# Fitting an antibody to the helical face of a carrier domain

How do you cover a patch of exposed hydrocarbon when polar and charged groups crowd its edges? That is the problem posed by this site on a carrier domain-containing protein from Streptomyces. Its helices display leucine, isoleucine and alanine beside serine, arginine and several acids, so a binder has to bury the greasy surface without stranding polar groups away from water.

The binder is an antibody Fv, and each variant makes one substitution in the current lead, the best design so far. All structures and effects described here come from a structure prediction model rather than measurement, and real binding may differ.

The target sequence: MSDQLTPGHALLLEFVDLPELLDGIGRDDDLTTAGLNSGDLIRLALAIEEQTGNPLDDDELTALHTVAGIDQVLTARSADVSEAA

The starting antibody: VH: EVQLVESGGGLVQPGGSLRLSCAASGFTFSDYSMNWVRQAPGKGLEWVGEIDVLFLPPTTHYAESVKGRFTISRDDSKNSLYLQMNSLKTEDTAVYYCARDDLTLSGGRTRLHGLDPWGQGTTVTVSS VL: DIVMTQTPLSLSVTPGQPASISCKSSQSLEFRKRLQFLNWVLQKPGQSPQRLIYEASNRASGVPDRFSGSGSGTDFTLKISRVEAEDVGVYYCMQGLSLPTFGQGTKLEIK

This is the structural model for those sequences.
Amino acid sequence: MSDQLTPGHALLLEFVDLPELLDGIGRDDDLTTAGLNSGDLIRLALAIEEQTGNPLDDDELTALHTVAGIDQVLTARSADVSEAA
Amino acid sequence: EVQLVESGGGLVQPGGSLRLSCAASGFTFSDYSMNWVRQAPGKGLEWVGEIDVLFLPPTTHYAESVKGRFTISRDDSKNSLYLQMNSLKTEDTAVYYCARDDLTLSGGRTRLHGLDPWGQGTTVTVSS
Amino acid sequence: DIVMTQTPLSLSVTPGQPASISCKSSQSLEFRKRLQFLNWVLQKPGQSPQRLIYEASNRASGVPDRFSGSGSGTDFTLKISRVEAEDVGVYYCMQGLSLPTFGQGTKLEIK
């Protein structure tokens, strides 16, 4: 694991009610099993949609279960926003 | 059209158990997170818990006052939400409402815990 | 938990007069400068709760325009420009930023 926070990990830290739930979280660990609540997940989804204004699709929602999945979605949407601007 | 109807309330002794049901109609039940909210006699509204379907499999979360004693479940094939209440206490006496989380991420109209609609409620009385 | 505090807890209003209810949260309900996660709910006598206002200022479907919501951050207000007899009931603010919590309720009665 990198010593630096990935974009997905950093984004989670902005919105998670209990940031200690992310201590030692692995990139492929299931976030819902780690104890994130519905408010955390909704705020994460809103933050990602804000970047492009586009709703998340079902595959993207499924990907948000792990830090790795969040990073994949953020990378894809970040590239799209840069090109559209 | 969109309706939620609670049932299963009644009189139960402290330490007893009761199972509430919420029958849904008029919408695609499996697409929505659901909540239980209660109201003690003469008191305000208190959130009890949720079953969240934003991510699969569904996860549940509870107010501290009921955690470990209450269990929320759903049966999407029957359009039904359930609340299993165990180890009941007198302070659990309330009208219990189910409510739909009116959350949609599609179309850019995301709403966080906008509970709509609410059912008519079912009364639970915990008394000796 | 986010604590929601309403004032006043009771109002008695002459029909046709305005009414105003304050709701304060223990922490900001503003999400990234675009959303206020504050809802208003009305429970009429003998009825279940019903949504009035979402996202601080948007009226739910079927809610008359004499109801308006305003505010941001930690301070929110529900106003009724001209109270009618059908407006009696208990008004609750509710935060939706995290797991829901409700204010104590404000009972509105007709003088």

H: and L: mark the antibody's heavy and light chains, and target residues have no prefix. Numbering is sequential along each chain and follows no antibody scheme.

## CDR-H2 and the start of a target helix

Does D to F at position H:52 bring stronger predicted binding than the starting design has? Yes, and this variant becomes the current lead. The aspartate in CDR-H2 rests against S38 alone, whereas phenylalanine also reaches L41 and I42. Nearby, H:T59 picks up T32 and H:L54 lets go of I42. A ring probably suits this hydrocarbon surface better than a carboxylate, which is costly to pull out of water.

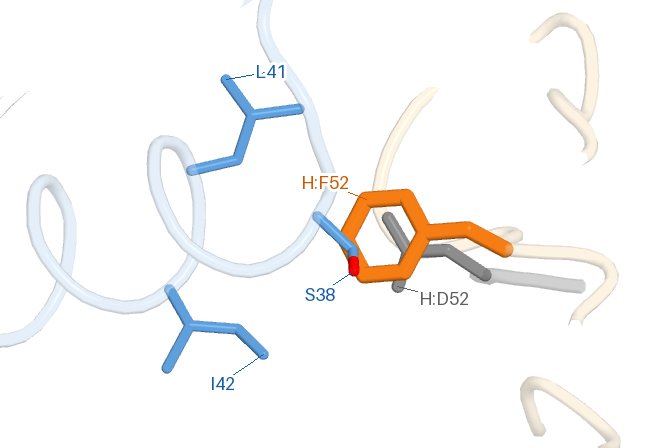
D to F at position H:52 beside S38, L41 and I42, with the old side chain gray, the new one orange and target residues blue. Throughout, dashed lines are the polar contacts of just the one model drawn; the description keeps to bonds found in a majority of the models.

## CDR-L1 and CDR-H3 around L46

True or false: F to Y at position L:31 costs the antibody some predicted binding? True, so phenylalanine stays. This CDR-L1 ring nestles among F15, R43, L46 and A47. Tyrosine keeps R43 and L46 and hydrogen bonds to the backbone of A47, but gives up packing against F15 and A47. The new bond apparently fails to repay the lost nonpolar fit.

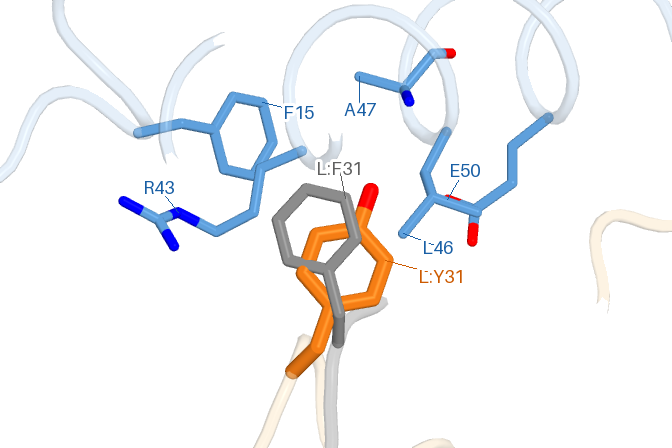
F to Y at position L:31, with F15, R43, L46, A47 and E50.

If we introduce L to F at position L:38, should we expect a better binder? No, expect no meaningful change, and the lead keeps its leucine. Neither side chain at this CDR-L1 position touches the target steadily, which may explain the indifference, although neighboring L:F37 gains a contact with R43.

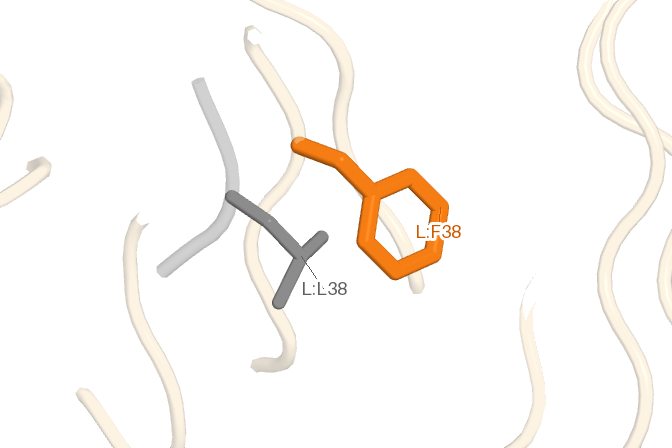
L to F at position L:38, with no target residue near enough to draw.

Does L to Y at position L:35 strengthen modelled binding over the current lead? Yes, and the tyrosine is carried forward. Both residues lie against L46 from CDR-L1, so the local contact does not explain the gain. Farther away, H:F55 meets L61, H:H61 meets S38 and L:L99 meets N37, while H:T110 loses a backbone hydrogen bond with E49. The larger ring may seat the whole antibody a little differently.

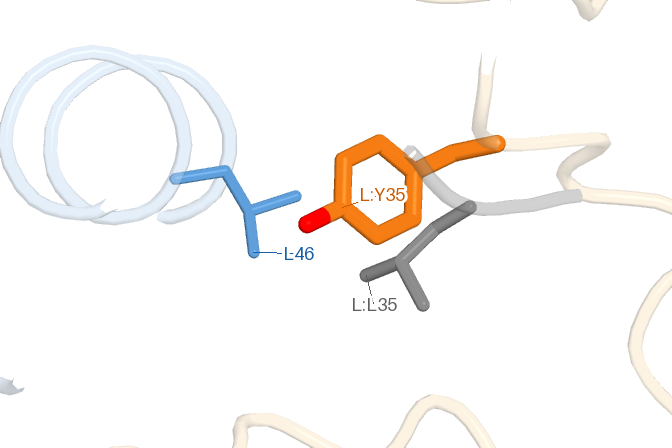
L to Y at position L:35, next to L46.

Is it true that T to I at position H:110 would weaken binding in the model? No, predicted binding holds level, and the lead is unchanged. Threonine in CDR-H3 touches L46 and hydrogen bonds to E49. Isoleucine has no hydroxyl and loses that bond, but covers A45 as well as L46. Elsewhere, H:L54 regains I42 and H:R109 reaches P55. The added packing and lost bond plausibly cancel.

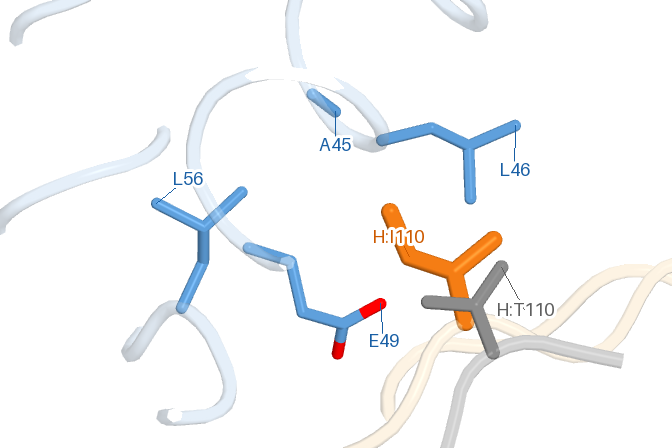
T to I at position H:110, with A45, L46, E49 and L56.

Should we expect an improvement from F to I at position L:37? No, expect a large decline, so the substitution is dropped. The CDR-L1 phenylalanine leans on L46, while isoleucine makes no lasting contact with the target. A new contact between H:L112 and I42 does not rescue the variant. Hydrophobicity alone seems insufficient here, as the shorter, branched side chain lacks the ring's reach.

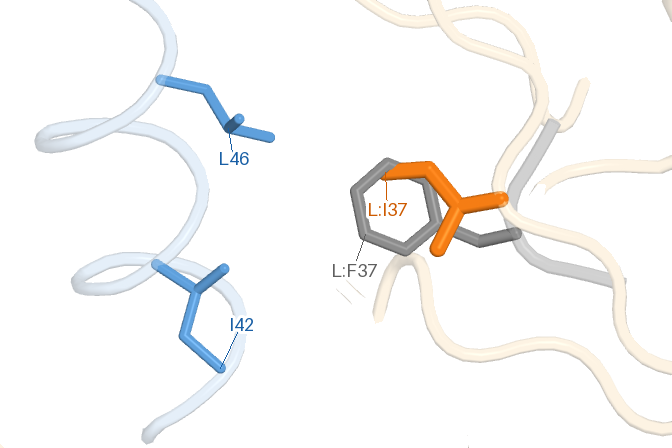
F to I at position L:37, with I42 and L46.

## CDR-H3 across the helical face

Does H to R at position H:113 give tighter computed binding? Yes, and arginine joins the current lead. Histidine has no steady partner on the target, but arginine forms a hydrogen bond with S38. Its length and hydrogen-donating tip probably make that possible. The gain comes even though H:T110 loses its hold on both L46 and E49.

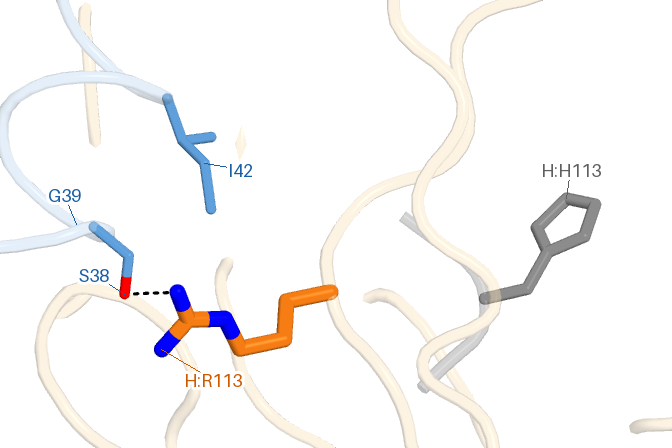
H to R at position H:113 near S38, G39 and I42, with the old binder laid onto the new pose.

True or false: S to Y at position H:106 sacrifices predicted binding? False, it stays about the same, and serine remains. Serine sits against D57 and hydrogen bonds to D58, whereas tyrosine exchanges both for contact with L61. A small polar group at the acidic edge and a ring against leucine appear to be worth about the same.

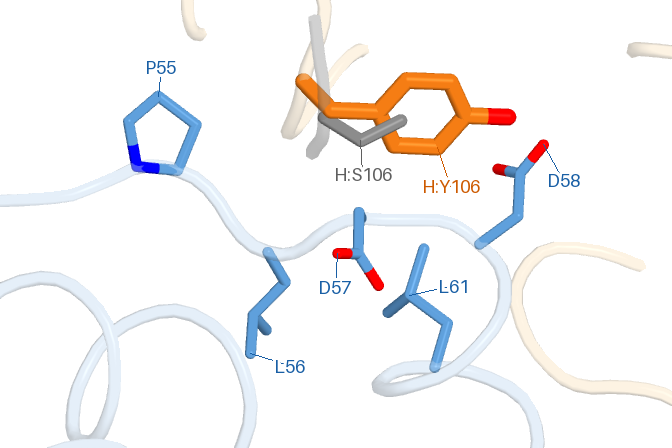
S to Y at position H:106, with nearby residues including D57, D58 and L61.

If we make the substitution L to F at position H:105, is the binder likely to improve? No, the prediction hardly moves, and the lead stands. Leucine already covers I42 and L46. Phenylalanine adds A45, and H:T110 recovers its hydrogen bond to E49. The contacts do not explain why these additions bring no benefit.

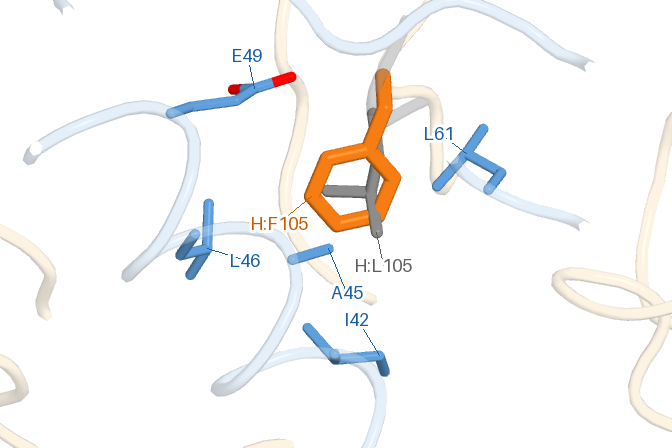
L to F at position H:105, with I42, A45, L46, E49 and L61.

Does L to M at position H:105 bring stronger predicted binding? No, it matches the current lead, which keeps leucine. Flexible methionine holds L46 and trades I42 for A45, while L:R32 loses its salt bridge with E50. With leucine, phenylalanine and methionine faring alike, this position seems to accept sizeable hydrophobic side chains of different shapes.

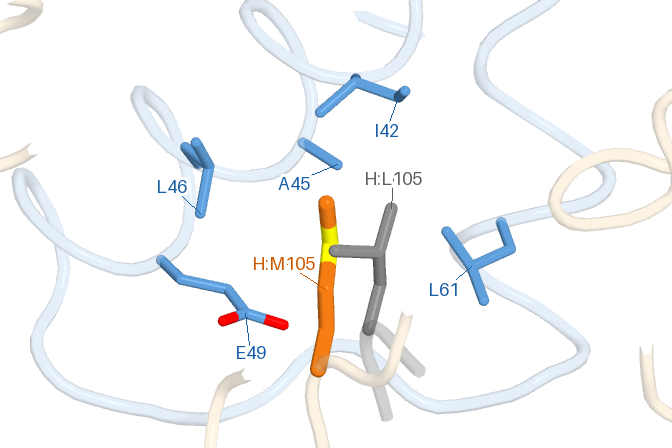
L to M at position H:105, with I42, A45, L46, E49 and L61.

## Around the rim of the site

Would R to K at position L:34 cost any modelled binding? No, it is expected to be retained, though with no gain to carry forward. Neither residue at this CDR-L1 position contacts the target consistently in the current setting. Both are positively charged, so the target probably senses little difference.

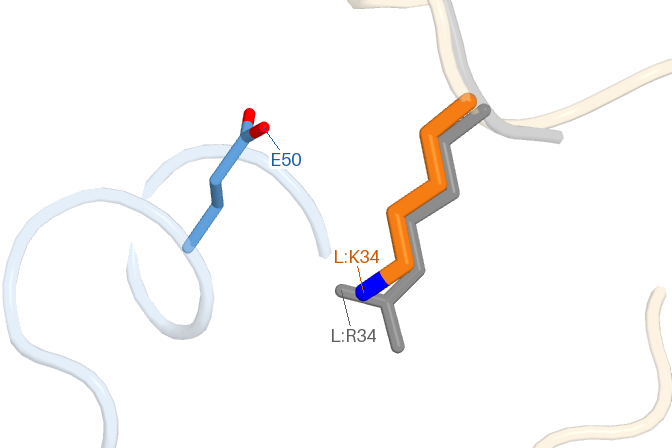
R to K at position L:34, near E50.

Should we expect L to F at position H:54 to improve the binder? No, expect much the same result, and leucine is kept. Either side chain reaches from CDR-H2 to L61. The ring finds no additional partner, suggesting that leucine already supplies the nonpolar surface this spot can use.

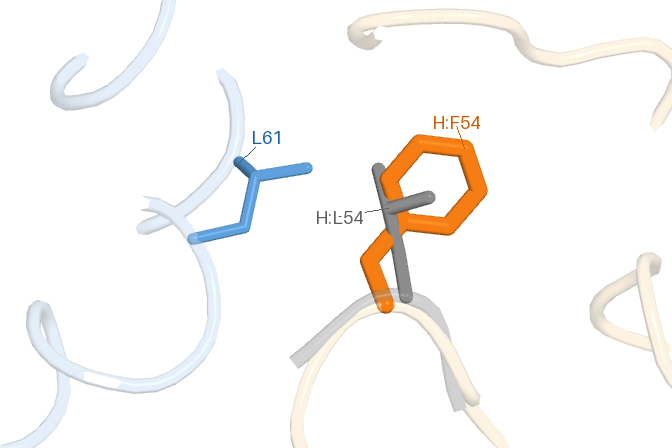
L to F at position H:54, beside L61.

Does L to N at position L:99 raise predicted affinity? No, it lowers it, and the variant is set aside. The CDR-L3 leucine rests against N37, in a target loop, while asparagine only grazes it. Pairing amides can look attractive, but they need the proper geometry to hydrogen bond. Here the substitution seems to surrender packing with no such bond in return, and restored contacts from H:T110 to L46 and E49 do not make up the difference.

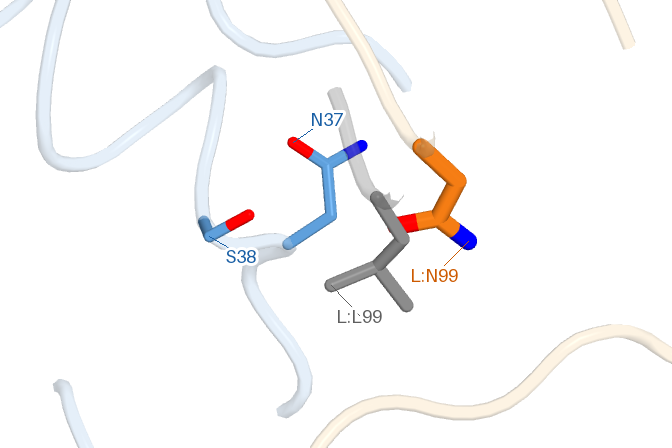
L to N at position L:99, with N37 and S38.

True or false: T to Q at position H:59 erodes computed binding? False, it is essentially unchanged, and threonine stays. Both polar side chains touch T32 from CDR-H2. Glutamine's extra length earns no new contact, which may be why it makes no difference.

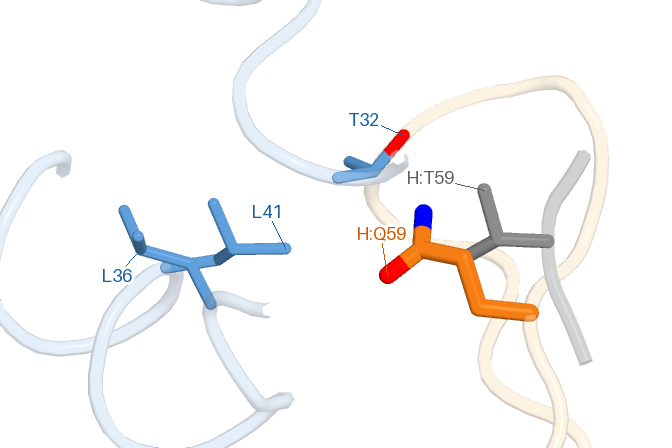
T to Q at position H:59, with T32, L36 and L41.

If we introduce R to L at position L:32, should the binder improve? No, no meaningful change is expected, so arginine remains. It forms salt bridges from CDR-L1 to E14 and E50, and also lies against E50. Leucine gives up the bridges but packs against L46 and E50, while L:R34 takes over the pairing with E50. That backup and the added nonpolar contact may offset the missing charge.

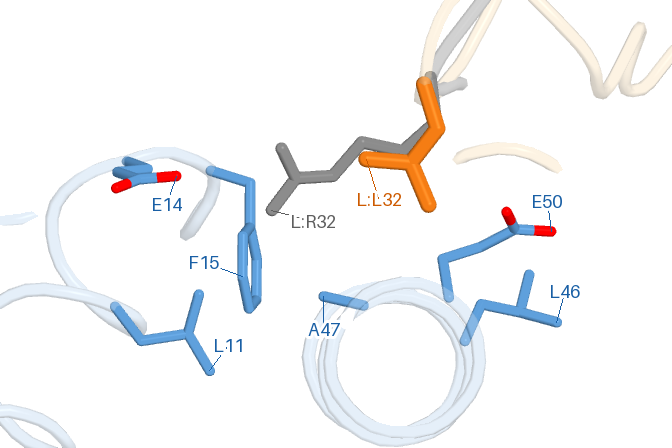
R to L at position L:32, with nearby residues including E14, L46 and E50.

## The interface as a whole

The best design combines D to F at position H:52, L to Y at position L:35 and H to R at position H:113. It is predicted to bind far better than the starting antibody, with moderate confidence in the modelled interface.

Its sequence: VH: EVQLVESGGGLVQPGGSLRLSCAASGFTFSDYSMNWVRQAPGKGLEWVGEIFVLFLPPTTHYAESVKGRFTISRDDSKNSLYLQMNSLKTEDTAVYYCARDDLTLSGGRTRLRGLDPWGQGTTVTVSS VL: DIVMTQTPLSLSVTPGQPASISCKSSQSLEFRKRYQFLNWVLQKPGQSPQRLIYEASNRASGVPDRFSGSGSGTDFTLKISRVEAEDVGVYYCMQGLSLPTFGQGTKLEIK

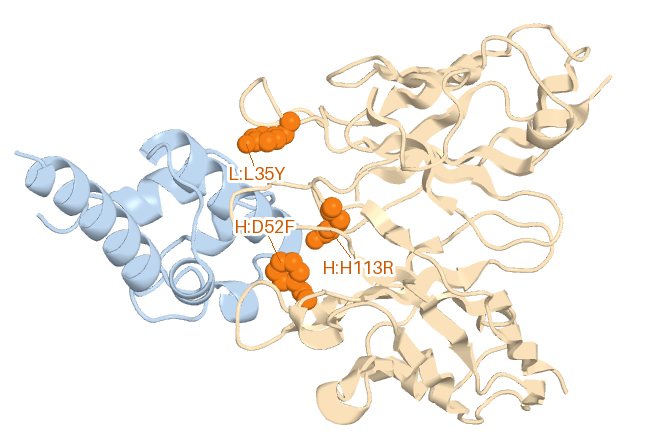
The final complex, with the target pale blue, the binder pale orange and side chains that differ from the start as orange spheres.

The predictions favor aromatic cover for the helix bearing L41, I42 and L46. That means phenylalanine at H:52 over L41 and I42, phenylalanine at L:37 and tyrosine at L:35 against L46, and phenylalanine at L:31 beside F15 and A47. Near the start of that helix, they favor a long hydrogen bond donor, arginine, at H:113 to reach S38, and a nonpolar leucine at L:99 against N37.

There is more freedom at H:105 and H:54, where the hydrophobic residues tried fare alike, and at H:106, H:110 and L:32, where polar bonds can be traded for packing with little predicted effect. The choices to avoid, by these predictions, are aspartate at H:52, an added hydroxyl at L:31, asparagine at L:99 and, above all, a shorter branched side chain in place of the ring at L:37.